The target is a TlpA family protein disulfide reductase from unclassified Alphaproteobacteria, possibly a single domain of the full protein.

Target sequence: MSLRPVISAALLALFAAACQPADAPAAEAPAATETAAAPETAAPAGPSQLASFKTGQFENLDFDTELSIPTAKFVDAEGKEHSFADYAGKVVVYNIWAEWCGPCVEEMPSLARLQKAFAGKDVVVVPVAFGFGKGVTLETTLAKFKELVGSDLPFYYDGELAVNGEARTGALPATIIYDKTGKEVARLIYPAEWDAPDAVALVQAVLDGQS

Starting design, a 76-residue minibinder: QRPEFFELFSLEAARWALEEYSDPKKLSPSEIRRFIRFFEMLRKSVRERGESELSPEEKELYRRLRRKYRELKRRQ

Modelled complex:
Amino acid sequence: MSLRPVISAALLALFAAACQPADAPAAEAPAATETAAAPETAAPAGPSQLASFKTGQFENLDFDTELSIPTAKFVDAEGKEHSFADYAGKVVVYNIWAEWCGPCVEEMPSLARLQKAFAGKDVVVVPVAFGFGKGVTLETTLAKFKELVGSDLPFYYDGELAVNGEARTGALPATIIYDKTGKEVARLIYPAEWDAPDAVALVQAVLDGQS
Amino acid sequence: QRPEFFELFSLEAARWALEEYSDPKKLSPSEIRRFIRFFEMLRKSVRERGESELSPEEKELYRRLRRKYRELKRRQ
Repeated sequence: MSLRPVISAALLALFAAACQPADAPAAEAPAATETAAAPETAAPAGPSQLASFKTGQFENLDFDTELSIPTAKFVDAEGKEHSFADYAGKVVVYNIWAEWCGPCVEEMPSLARLQKAFAGKDVVVVPVAFGFGKGVTLETTLAKFKELVGSDLPFYYDGELAVNGEARTGALPATIIYDKTGKEVARLIYPAEWDAPDAVALVQAVLDGQS
Repeated sequence: QRPEFFELFSLEAARWALEEYSDPKKLSPSEIRRFIRFFEMLRKSVRERGESELSPEEKELYRRLRRKYRELKRRQ
């Protein structure tokens, strides 16, 4: 088995145009989902309602991790501290990336387009840069990030690997989806086109309360 | 289908990290925490893949990284 057809120094990607108020999510369950229920295709077998998404680019989507959203802090471009508490009540698409990670860099524009597809909804795409590697600084990583997505996603940097370490991944890119209560519902340790119809449908399903 | 994981462990990254973290007296507490957390993430990946799947060079660098990790852990 070769886990090294790619550069083995791995990872890392954001921009919330706006954080939406953290309203009670119970108000959403009734309305949106009735219409989507058309296909009840039989509930996914096994423990995840998302199992039908495990195909194509998502064949390695993993539902078995029981971690809650990380609580450690990370910094923005100015060094101001933030945490995922800033996004309480929203679906969070957490992405771990690094400036030296080719596949991370390649997928980053699609993450910005995913965020745009959910403008005005309770979904935030939150890339957090993996601050480890030769020559890696907040400043070099920020420059690369702006090249990729400009101001379309917020920039966050984890210089001590505190928040990225809580996610317990060993490779990049890693994208982990948390529901509105902060429970991990899926992760993909593999690049994706995050604005493709299957990716948008996956995030919509999580927004609709599937897990 | 073959998984294409982009592992945190590479020969170049391992050699760089061993040189950069070679003298603990020159490391800030933040740099020590960074290395410790990096190794813990890397160790999880190696354990999931199976240490027997590492090449001989990878095994040697992993052993040196693990030794450095134990040293830095004692200094926390």

The site consists mostly of target loops, with aromatic F130 and F132, acidic E160 and a stretch from R168 to L172. The binder starts out meeting it with an N-terminal loop and two helices. All structures and outcomes described here are model predictions, and none comes from experiment. Each trial edits the current lead, initially the starting design.

In terms of predicted binding, trial 1, R37F with R49Q, is a large step backward. Both positions lie in helix 2. R37 forms a salt bridge with target E160, hydrogen-bonds to its backbone and rests against L161 and A162, whereas R49 has no stable contact. The edited binder cannot be placed reliably. Losing the polar bonds of R37, which phenylalanine cannot make, is the likelier cause, although the edits are not separated.

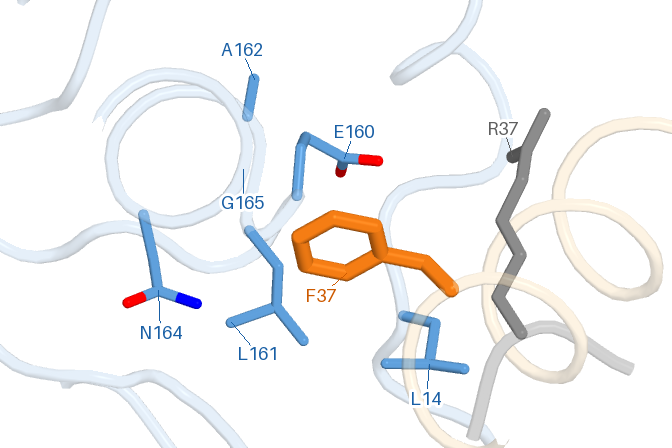
R37F near target E160, L161 and A162, with the old side chain in gray, the new one in orange and target residues in blue. In every panel, a dashed line is a polar contact in that particular model; a bond that most other predictions lack is treated as absent in the text.

With E7I and F35I in place in trial 2, predicted binding falls. Loop position 7 loses a marginal contact with target G170 and A171, while I35 in helix 2 gains one with F132. The binder shifts, and its F6 and L8 lose backbone hydrogen bonds to target L172 and G170. New loop contacts around target C101 and P103 apparently do not compensate.

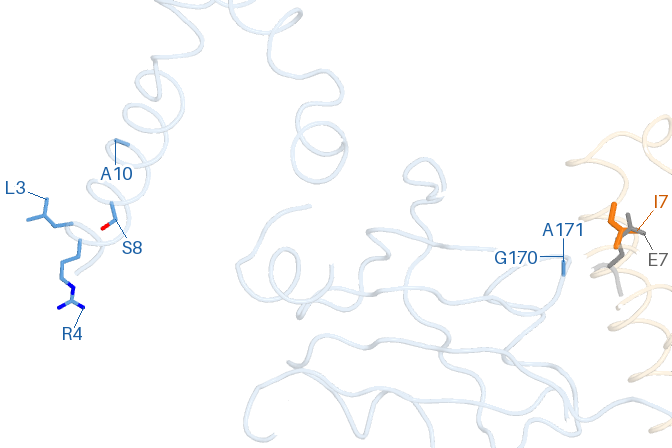
E7I with target G170 and A171.

Trial 3, E4F, has essentially no predicted effect on binding. E4, in the N-terminal loop, only grazes target Y190, and phenylalanine finds no lasting partner. Binder F6 again loses its hydrogen bond to target L172, which suggests that this bond is dispensable. The edit is not kept.

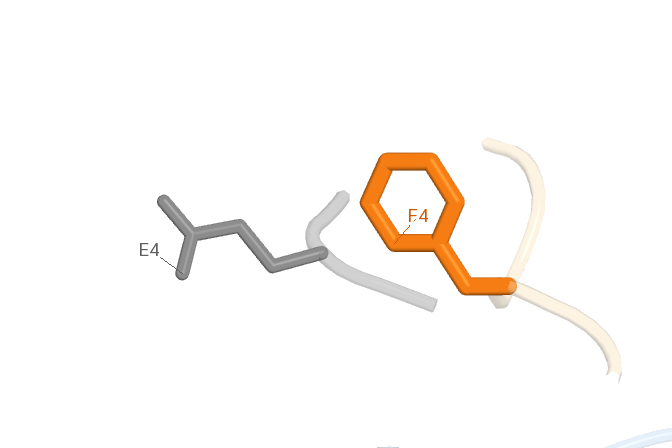
E4F with the old binder laid onto the new pose and no target residue close enough to draw.

In trial 4, S30R with K44R appears to help predicted binding, and the pair enters the current lead. Both are in helix 2. Position 30 exchanges a hydrogen bond to target E160 for a salt bridge, while binder R33 and R37 lose theirs as the pose moves. K44 lies against target R168 alone; R44 extends along R168, T169 and G170 and hydrogen-bonds to the R168 backbone. That broader contact may offset the nearby like charge, but either edit could account for the gain.

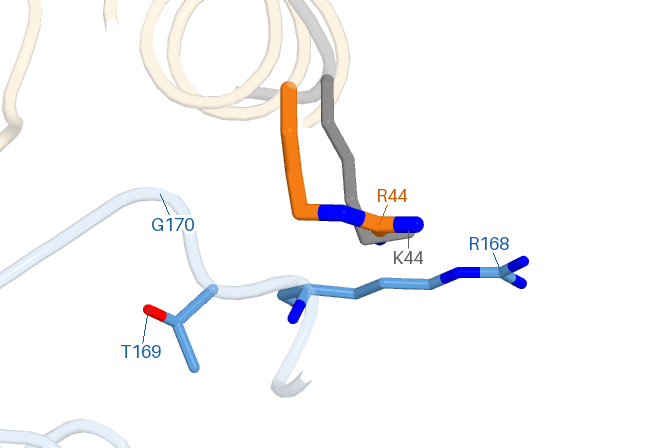
K44R with target R168, T169 and G170.

Applied to the current lead in trial 5, A13E favors predicted binding and is carried forward. A13, in helix 1, has no persistent contact, whereas the longer, polar glutamate hydrogen-bonds to the backbone of target K134. This bond plausibly secures helix 1 beside the loop that binder W16 already touches. The gain comes even though binder F5 and F6 lose contacts in the adjusted pose.

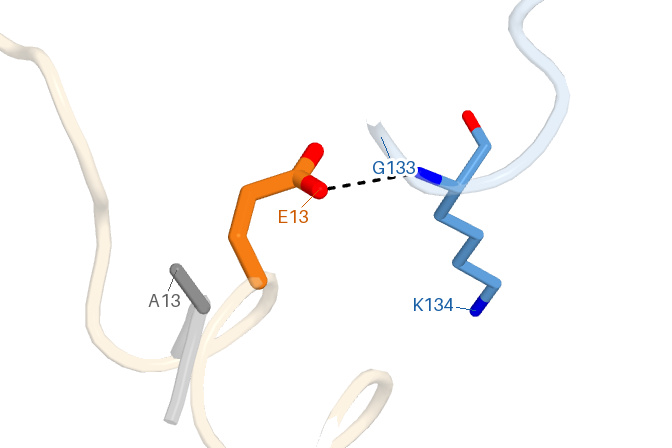
A13E with target G133 and K134.

Following R34K and R37Y in trial 6, the binder is predicted to bind more weakly. In helix 2, K34 preserves the hydrogen bonds of R34 to the backbone of target G131 and G159 and adds packing on F132 and L161. Y37 still lies against target L161 and A162 but lacks the arginine's bond to the E160 backbone. As in trial 1, an aromatic residue at position 37 is the more probable liability, though it is never tested alone.

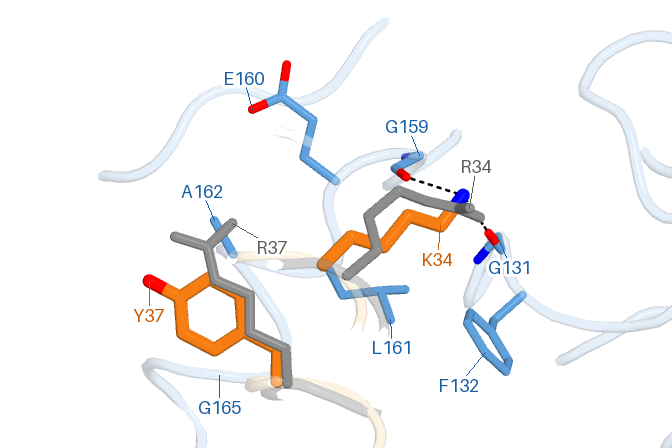
R34K and R37Y with target G131, F132, G159, E160, L161 and A162.

In terms of predicted binding, trial 7, M41F with E48R, is an improvement, and both helix 2 edits join the current lead. F41 keeps the methionine's contacts with target F130, G170 and L172 and trades T169 for A171. A rigid aromatic ring may suit this largely nonpolar patch better than a flexible chain. R48 settles against target I189, which E48 only brushes. The two contributions cannot be told apart.

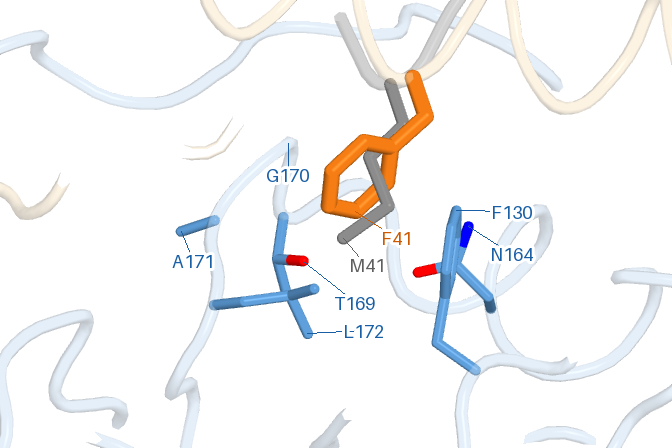
M41F with target F130, T169, G170, A171 and L172.

With L8F and L11I in place in trial 8, predicted binding stays level, and neither edit is retained. Loop residue L8 makes only glancing contact with target W100 and L172, while the larger F8 packs against both and against F130. Position 11, in helix 1, has no regular partner before or after. The added packing brings no evident benefit.

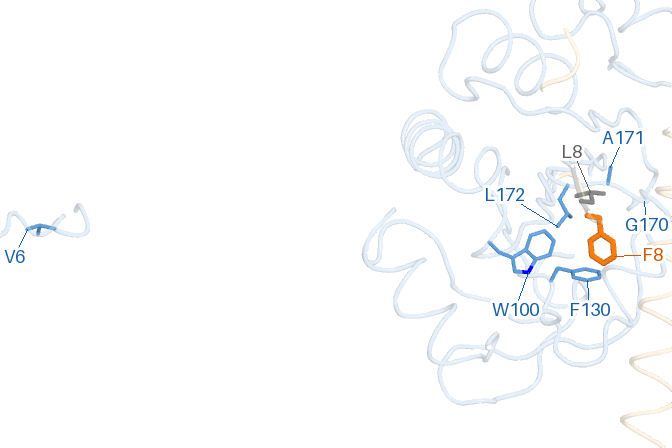
L8F with target W100, F130 and L172.

Trial 9, E4F with L8F, likewise has no appreciable effect on predicted binding. F8 again turns a light touch on target W100 and L172 into fuller packing, and position 4 remains unengaged. Extra aromatic bulk in this loop seems tolerated but unrewarded.

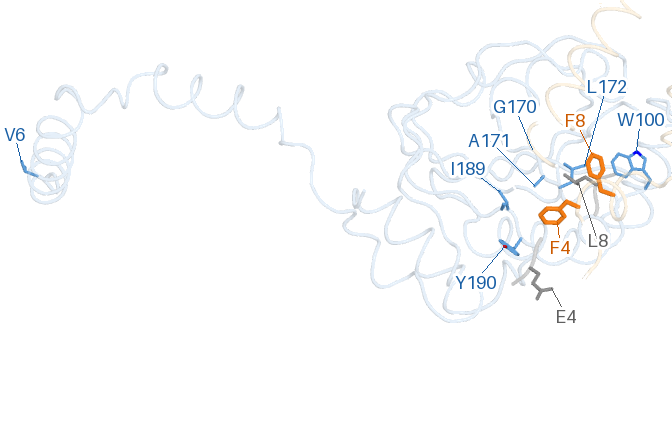
L8F and E4F with target W100, L172, I189 and Y190.

In trial 10, F6M with E7D seems binding-neutral in the prediction. Neither loop residue holds a stable contact in the current lead; afterward, M6 just reaches target L172 and D7 remains free. A salt bridge appears between binder E12 and target K134 as the pose changes, without a net gain.

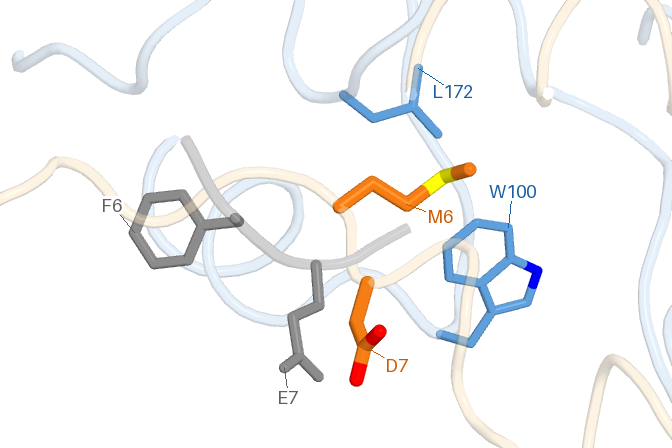
F6M and E7D with target W100 and L172, the old binder laid onto the new pose.

Applied to the current lead in trial 11, F5V is predicted to be binding-neutral. F5 has no consistent partner, while V5 forms a backbone-to-backbone hydrogen bond with target L172, and binder E7 moves against target W100. The loop appears able to adopt different arrangements of similar value. The current lead is unchanged.

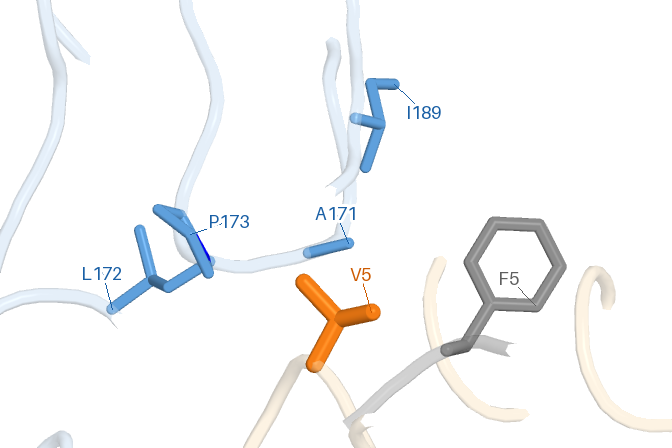
F5V with target A171, L172 and P173, the old binder laid onto the new pose.

Following F35H and R44Q in trial 12, the binder is expected to bind more weakly. In helix 2, H35 engages target F132 more fully than F35 does, but binder Y21 loses its contact with that ring. The shorter Q44 only skims target R168, T169 and G170, where R44 packs. Removing the like charge near R168 does not yield a net benefit, and lost packing at either location could explain the decline.

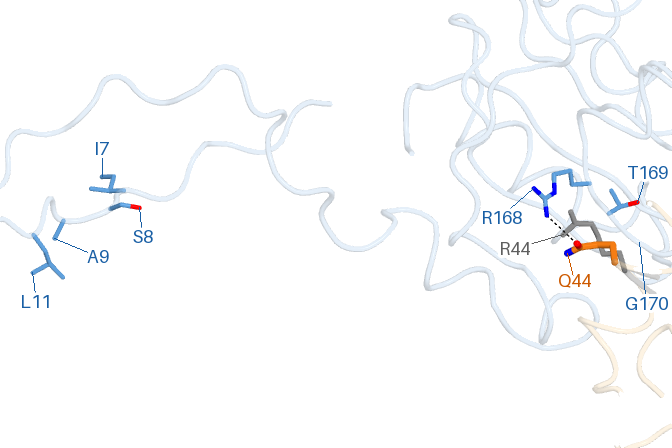
R44Q with target R168, T169 and G170.

In terms of predicted binding, trial 13, R44A with S45Q, is a step backward from the current lead. Alanine leaves only a faint contact with target G170 in place of the arginine's coverage of R168 to G170. Its helix 2 neighbor Q45 lies more firmly on G170 than serine does, but apparently cannot replace the reach of R44.

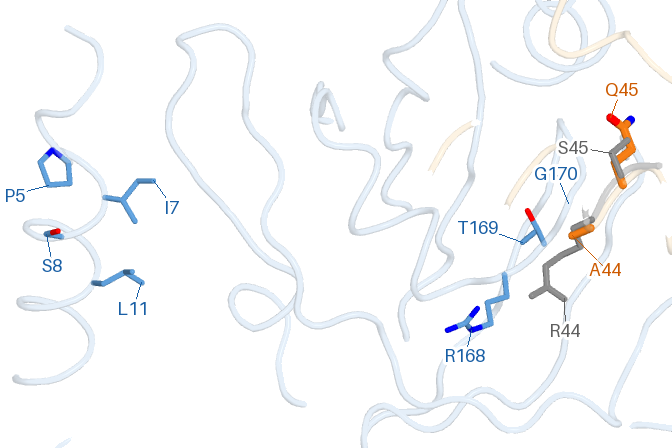
R44A and S45Q with target R168, T169 and G170.

With L8F and R49K in place in trial 14, predicted binding holds steady, and the edits are dropped. F8 once more packs against target W100 and L172, which leucine hardly reaches. Position 49 makes no sustained contact as arginine or lysine, consistent with a minor role in trial 1.

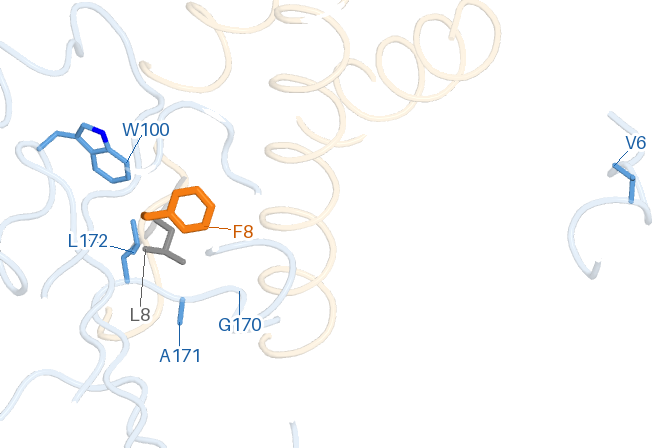
L8F with target W100 and L172.

Trial 15, E7N, leaves predicted binding about the same. Neither the acid nor the amide at this loop position engages the target steadily. The salt bridge between binder E12 and target K134 returns with a shift in pose, again without improving on the current lead.

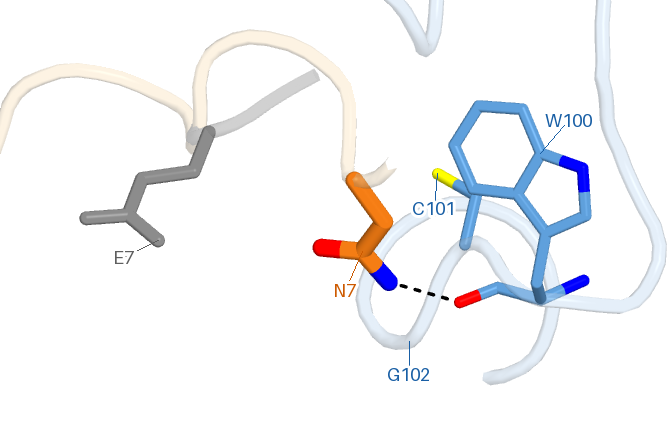
E7N with target W100, C101 and G102, the old binder laid onto the new pose.

In trial 16, F41N with R44M appears to hurt predicted binding. N41 hydrogen-bonds to the backbone of target G170 but gives up the ring's contacts with F130, A171 and L172. M44 retains target R168 and G170 but not T169, and binder R48 leaves target I189 for a bond to the T169 backbone. The new polar bonds seem a poor exchange for the packing lost along helix 2.

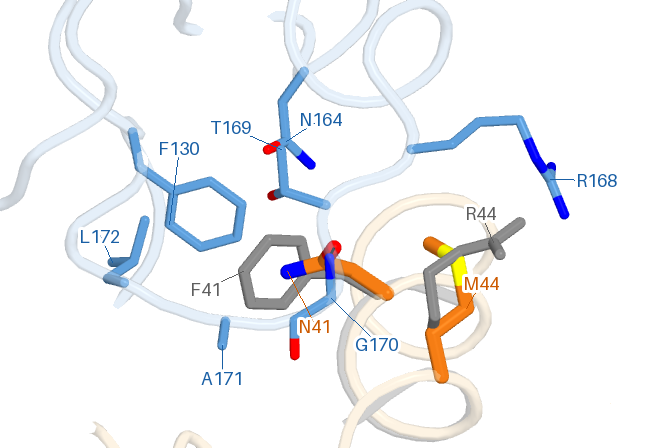
F41N and R44M with target F130, R168, T169, G170, A171 and L172.

The best design overall is the one from trial 7, carrying A13E, S30R, M41F, K44R and E48R. Its predicted binding is far better than that of the starting design, and its interface is modelled with confidence.

Final design: QRPEFFELFSLEEARWALEEYSDPKKLSPREIRRFIRFFEFLRRSVRRRGESELSPEEKELYRRLRRKYRELKRRQ

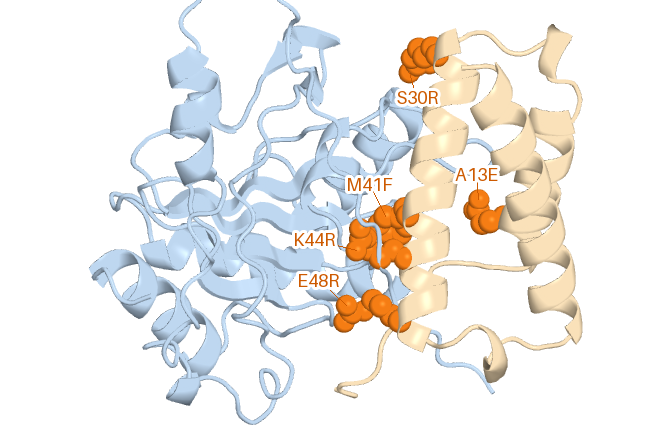
The final complex, with the target in pale blue, the binder in pale orange and side chains that differ from the start as orange spheres.

The predictions favor an interface carried mainly by helix 2. Around target E160 they favor long, basic side chains: binder R30 and R33 form salt bridges, R37 bonds to the E160 backbone, and R34 bonds to the backbone of G131 and G159. Further along, they favor an aromatic ring at position 41 against target F130 and G170 to L172, arginine at 44 along R168 to G170 despite the like charge, and arginine at 48 against I189. The helix 2 preferences are inferred from paired edits. In helix 1, glutamate at 13, bonded to the target K134 backbone, is the only gain traced to a single edit. Binder W16, Y21 and F38 surround target F132 with aromatic side chains, although none is varied.

The changes to avoid, each seen only alongside another edit, are aromatic residues at 37, a small polar residue at 41, shorter uncharged residues at 44, and isoleucine or histidine at 35. Edits to the N-terminal loop bring no predicted gain, even when they add contacts.